# Editing a minibinder against a Clostridium sporogenes collagen-like protein

The starting design is a 63-residue minibinder that lays four strands against a collagen-like protein from Clostridium sporogenes.

Starting design: MSLIEIDGPLKEDWLLYVIRKKYPDFKDIKEELFKKPGWTPTVIKFKGSSPDKDMYIFILTKN

Target: MICIPTCGRCTCPCGVTGPTGPQGITGPTGPQGVTGPTGPQGITGPTGPLVTANNARITNAAIQTVDTGDPVSLSTNNVINGTAISHTPGTPFIILEPDQTYYASYEAASNLGNAGQGSVILQFNLNGSLVGGTQSEFSNLQSLNLPASSRFSLSSAAVFNTPGGAPSVLTLSNASGHPITVEGANVNIIKLE

Structure prediction before any mutation:
């Protein structure tokens, strides 16, 4: 079958003229129409798995002393997938791409040091400022006779957005007002759409 | 340690420097980072337990 050049790659049906447009059979104009609730149709949605493409687990199994206001150091990149989350082992700074949405959680064991009294407060900071709702605290403000080796698990999580314009720095930080010890720091981060 | 450059698995379009106020070359390094040609700085201050423990994080984004 020879097609007129204007058709180019047409798959002209056997012996028939020009492309007949795919239609006709669209059946009953029953417009079942489709009133209002017709969601935005059309394309296959964005590739679903992209949500899990950027994730990380970053840890430090060792005991460390952390001054108040200072971030917890992280020694190990157990998992880093994708490029939206970066971390150099041995530093406390987790680098996040701008203008994105992340889920992050932390867990660590801490103690009050030799005194066994007072508060331990950990939090996420983004660019040096508290990520709201991520403070976790253990306090021994009464004279509980806790062994000096007592350790308490502290954890929290949040979903948050990073600002546009430049990468952001996420830290797990000591907000206790005094030095604390931290062991087994464990930070997980997943980029959401 | 007055200057730490982190250039490992980070993106090639930006650099991270961490400097502490207590070191004698702090002012010169800070000035150099603010004026580095071809790069735009973003500065994050981490407040320490005393002023000499403050840390400054410079993120330089390539123009």
């Amino acid at each position: 079958m020879i097609c007129i050049p204007t058709c180019g790659r047409c798959t002209c049906p056997c012996g028939v003229t020009g492309p007949t447009g795919p239609q006709g059979i669209t059946g009953p104009t029953g417009p079942q129409g489709v009133t209002g609730p017709t969601g935005p149709q059309g394309i296959t949605g964005p590739t679903g798995p992209l949500v899990t493409a950027n994730n990380a687990r970053i840890t430090n199994a060792a005991i460390q002393t952390v001054d108040t206001g200072d971030p917890v150091s992280l020694s190990t990149n157990n998992v880093i997938n994708g490029t939206a989350i970066s971390h150099t082992p041995g530093t406390p700074f987790i680098i996040l791409e701008p203008d994105q949405t992340y889920y992050a959680s932390y867990e660590a064991a801490s103690n009050l040091g030799n005194a066994g009294q007072g508060s331990v407060i950990l939090q996420f900071n983004l660019n040096g400022s508290l990520v709201g709702g991520t403070q976790s605290e253990f306090s021994n403000l009464q004279s509980l006779n806790l062994p000096a080796s007592s350790r308490f698990s502290l954890s929290s999580a949040a979903v948050f957005n990073t600002p546009g314009g430049a990468p952001s720095v996420l830290t797990l930080s000591n907000a206790s007002g005094h030095p604390i010890t931290v062991e087994g720091a464990n930070v997980n981060i997943i980029k959401l759409e | 340690m007055s200057l730490i450059e982190i250039d490992g698995p980070l993106k090639e379009d930006w650099l991270l420097y961490v400097i502490r106020k207590k070191y004698p070359d702090f002012k010169d390094i800070k000035e150099e980072l603010f004026k580095k040609p071809g790069w735009t700085p973003t500065v994050i201050k981490f407040k320490g337990s005393s002023p000499d423990k403050d840390m400054y994080i410079f993120i330089l984004t390539k123009n």

Binder residues V18, F46 and I57 gather around target F93, while binder L10, W14 and L16 cover target I95. Salt bridges link binder K11 to target E97 and binder K53 to target D67. All structures here are generated by a model, and the effects on binding are predicted from them, not measured. Each step edits the parent, the best design so far.

1. What does I6Y+G8S+K11R do? Binder I6 rests on target T88, G8 has no lasting contact, and K11 meets target T83 and E97. Prediction: the combination is advantageous and becomes the parent. Y6 lies against target T91, P92 and F93, and S8 hydrogen-bonds to target T88. R11 keeps the salt bridge and adds a hydrogen bond to the backbone of target T83. Broader packing and new hydrogen bonds may both help, but the credit cannot be divided.

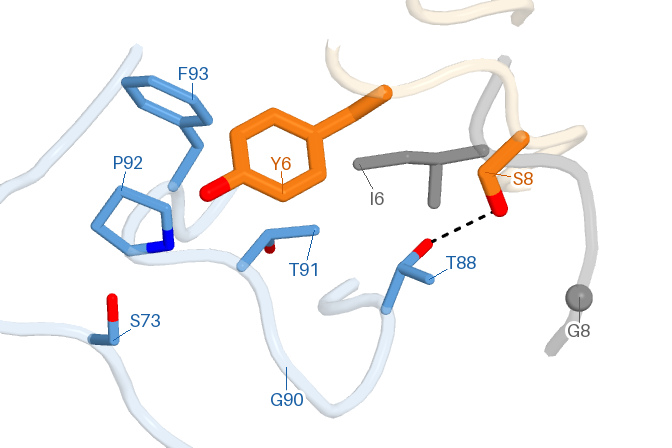
I6Y+G8S near target T88, T91, P92 and F93, with old side chains gray, new ones orange and target residues blue. Only one of the repeated predictions is pictured each time, with dashes for its possible hydrogen bonds; the text goes by what most predictions agree on, which may be fewer bonds.

2. How does I4F+F46I fare? Binder I4 sits in a loop with no steady partner, while F46, on strand 3, touches target N127, G128, V169 and T171. Prediction: this pair is advantageous, and both edits carry forward. F4 finds no steady partner either, and I46 settles against target F93. Isoleucine may fit better beside that ring, though neither edit is tested alone.

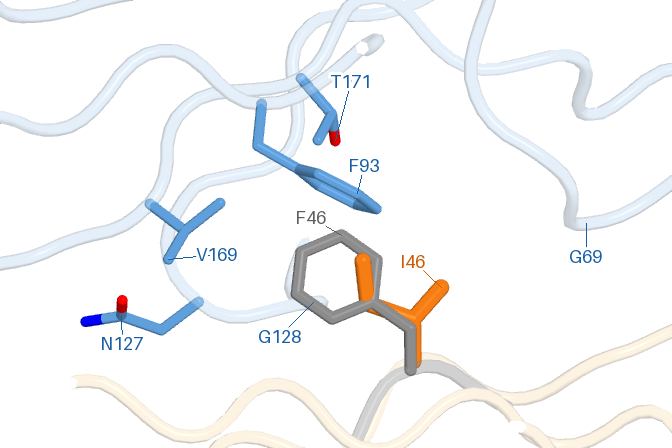
F46I with target F93, N127, G128, V169 and T171.

3. What follows from L15K, at a strand 2 position with no regular target contact? Prediction: the edit is severely damaging, so the parent stays. K15 also stays clear of the target, but binder L10 loses target S86 and I95, and binder R11 loses its hydrogen bond to target T83. Because strand side chains alternate sides, the leucine may support the binder's fold from behind.

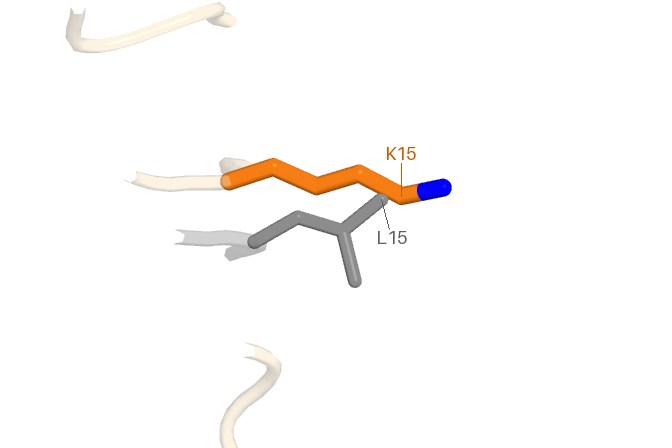
L15K, with no target residue close enough to draw.

4. What about I46N+M55T, which replaces two binder residues resting on target F93? Prediction: a strongly damaging result, and the pair is dropped. The model cannot place this variant reliably. Both edits put polar groups where nonpolar ones met an aromatic ring, which plausibly weakens the packing.

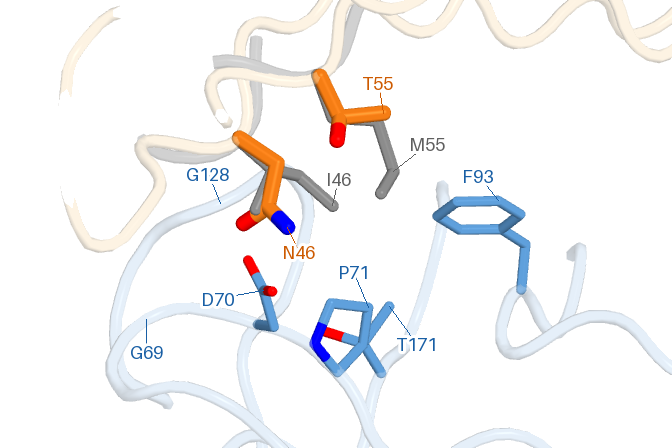
I46N+M55T with target D70, P71, F93 and T171.

5. Does V18T matter, given that this strand 2 valine also touches target F93? Prediction: it is tolerated, with essentially no change, and the parent keeps valine. T18 still meets the ring, probably because threonine has much the same branched shape.

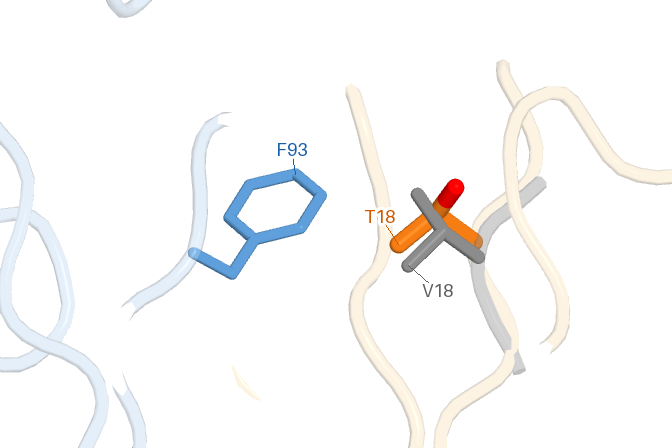
V18T beside target F93.

6. What happens with L10K, where the strand 1 leucine covers target S86 and I95? Prediction: lysine is very damaging and is not kept. K10 lies against target T83 instead. A charged side chain is probably a poor substitute for leucine over the target's nonpolar I95.

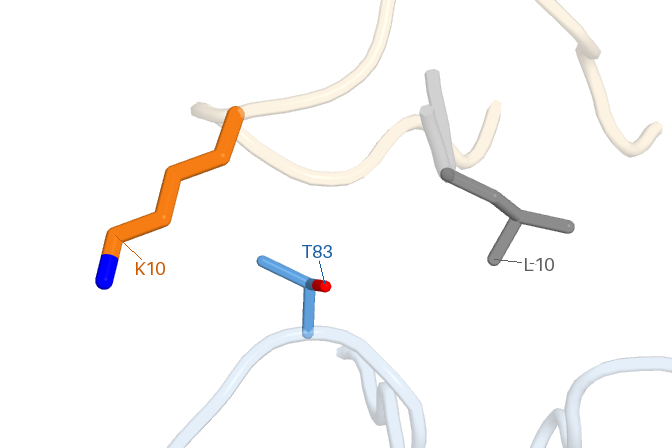
L10K beside target T83.

7. How does Y6D affect strand 1, whose tyrosine spans target T91, P92 and F93? Prediction: the swap is highly damaging, and tyrosine stays. D6 only grazes target T88 and T91. Short, charged aspartate seems unable to replace the ring's broad surface.

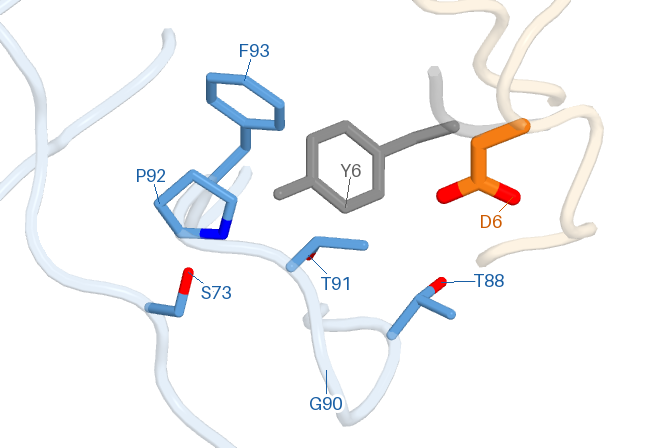
Y6D with target T88, T91, P92 and F93.

8. What does L16F bring to strand 2, where leucine contacts target F93? Prediction: it is severely damaging, leaving the parent unchanged. F16 reaches both F93 and I95 on the target, so the contacts alone do not explain the loss. The larger, stiffer side chain may crowd its neighbours.

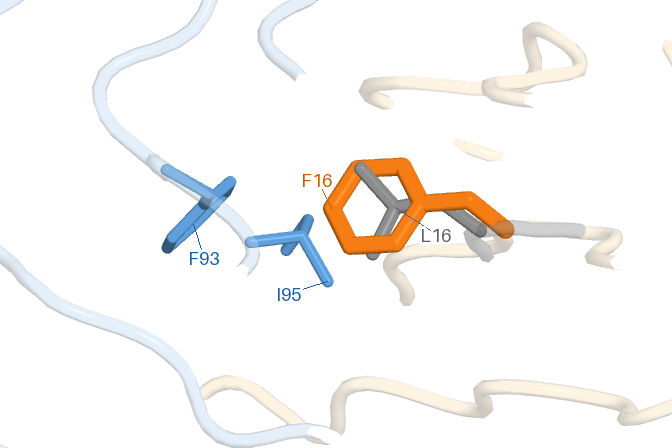
L16F with target F93 and I95.

9. And L16F+I59N? Binder L16 meets target F93, and I59, on strand 4, meets target I95 and P167. Prediction: together they are strongly damaging and are discarded. No dependable binding arrangement emerges. Asparagine may suit this nonpolar patch poorly, but L16F is already harmful alone.

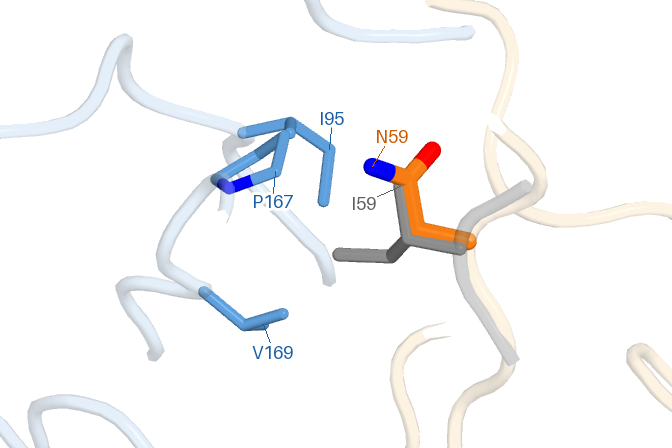
I59N with target I95, P167 and V169.

10. What comes of W14I+V18M+I59N? Binder W14 spreads over target S86, I95, E97 and P167, V18 touches target F93, and I59 touches target I95 and P167. Prediction: the trio is very damaging, and the parent stands. The variant's placement is uncertain. Shrinking W14 while making I59 polar could uncover their shared patch, although no single edit can be blamed.

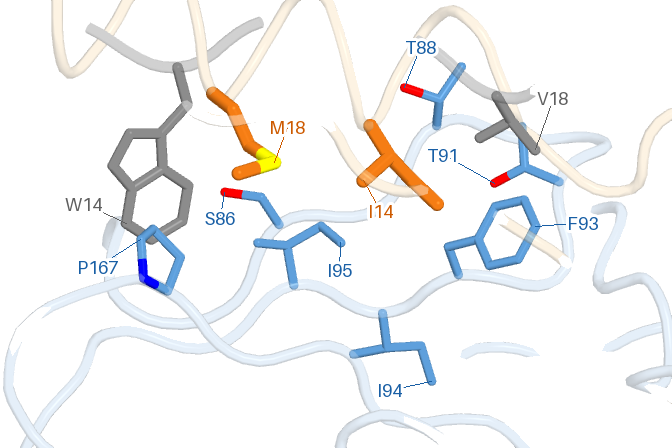
W14I+V18M with target S86, F93, I95 and P167.

11. How does the binder respond to L16V+K45L+I57T? Its L16 rests on target F93, K45 skims target N127 and G128, and I57 presses on target F93 and V169. Prediction: the set is highly damaging, and none of it is kept. The binder shifts, V16 meets target I95, and L45 just brushes target N127. T57 hardly reaches its former partners, so looser packing around target F93 is a plausible cause.

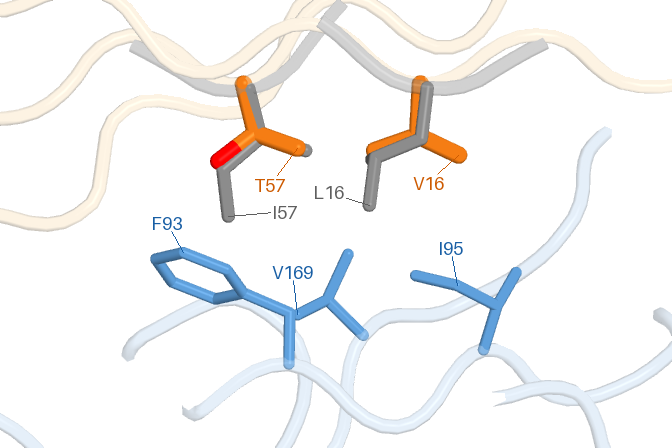
L16V+I57T with target F93, I95 and V169.

12. Where does W14L+I57P lead? Binder W14 covers the patch around target I95 and P167, and I57 lies on target F93 and V169. Prediction: the parent remains, as the pair is severely damaging. The model settles on no convincing complex. Leucine offers less surface than tryptophan, and proline lacks the backbone NH used in strand pairing, so either could contribute.

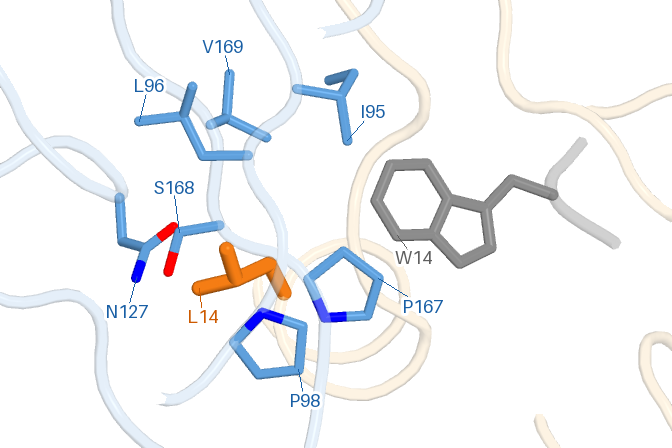
W14L with target I95, L96, P98 and P167.

13. What is the effect of L10F+I57Y? Binder L10 contacts target S86 and I95, and I57 contacts target F93 and V169. Prediction: the two rings are strongly damaging together and are set aside. Excess bulk is a reasonable guess, but there is no trustworthy modelled interface to confirm it.

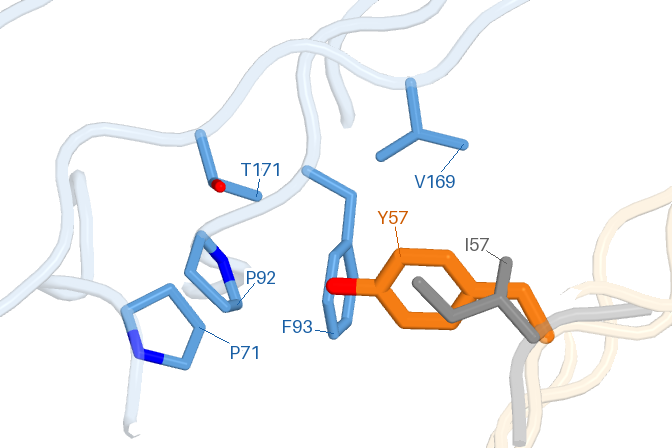
I57Y with target P71, F93, V169 and T171.

14. What if Y6R replaces the tyrosine lying along target T91, P92 and F93? Prediction: arginine is very damaging and goes no further. R6 makes no lasting target contact. Taken with Y6D, this suggests that the site prefers a neutral ring to either charge.

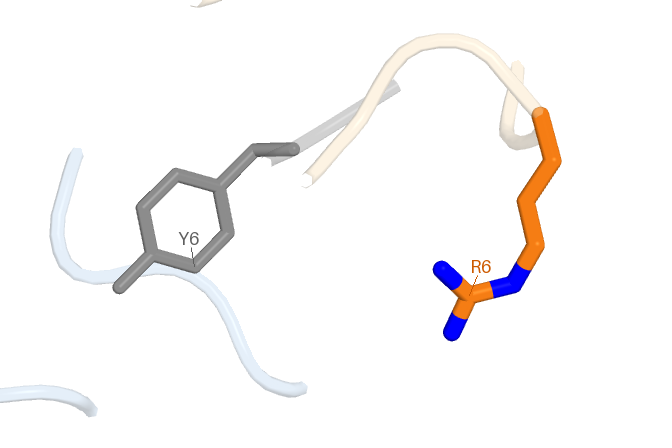
Y6R, with no target residue near enough to show.

15. What does I57V change on strand 4, where isoleucine touches target F93 and V169? Prediction: the edit is advantageous and joins the parent. V57 keeps target F93 but gives up V169, so the contacts do not account for the gain. Valine may ease a tight fit while staying nonpolar, unlike threonine, and well suited to a strand, unlike proline.

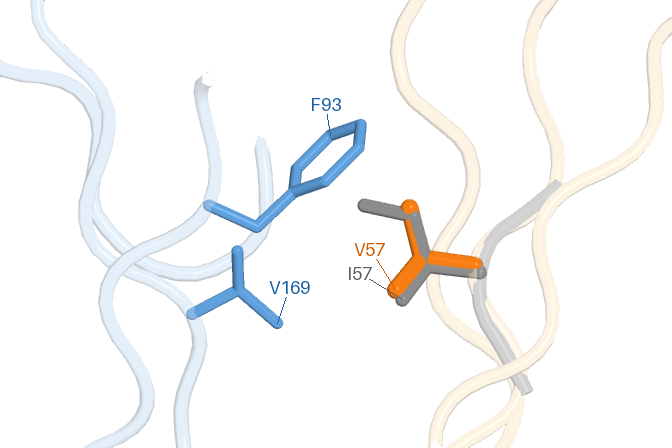
I57V with target F93 and V169.

16. How does R11Q+I46V compare? Binder R11 hydrogen-bonds to the backbone of target T83 and pairs with target E97, while I46 leans on target F93. Prediction: this is highly damaging, and the parent is retained. The variant has no reliable bound position. Glutamine cannot form a salt bridge and valine has less reach, but their effects are not separated.

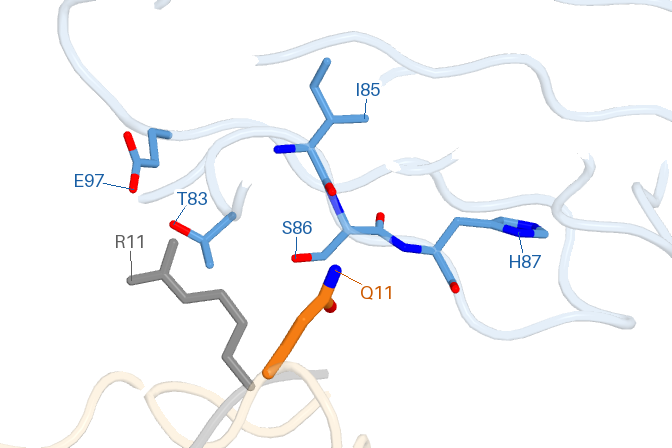
R11Q with target T83, S86 and E97.

The best design comes from step 15 and carries I4F+I6Y+G8S+K11R+F46I+I57V. It is predicted to bind far better than the start. Its interface is modelled with confidence and includes a salt bridge from binder R20 to target D70.

Final design: MSLFEYDSPLREDWLLYVIRKKYPDFKDIKEELFKKPGWTPTVIKIKGSSPDKDMYVFILTKN

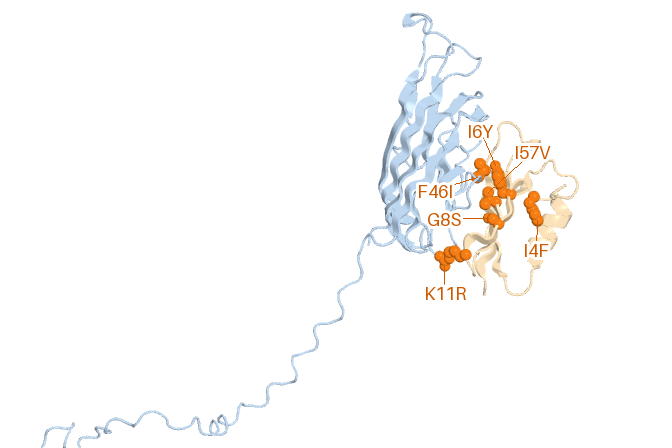
The final complex, with the target pale blue, the binder pale orange and side chains that differ from the start as orange spheres.

The predictions favor a closely fitted nonpolar surface around target F93, built from binder L16, V18, I46, M55 and V57, with threonine tolerated at 18. Beside it, binder L10, W14 and I59 cover target I95, and the last two also reach target P167. On strand 1, the favored design has a tyrosine at 6 along target T91 to F93, a serine at 8 bonding to target T88, and an arginine at 11 linking target T83 and E97, though the serine and arginine are never tested alone.

The clearest things to avoid are a charge at binder position 6, lysine at 10 or 15, and phenylalanine at 16. Combined edits also argue, less directly, against polar residues at 46, 55, 57 and 59, a smaller residue at 14, and proline or tyrosine at 57. In these models, the target rewards nonpolar side chains sized to fit more than it rewards added bulk.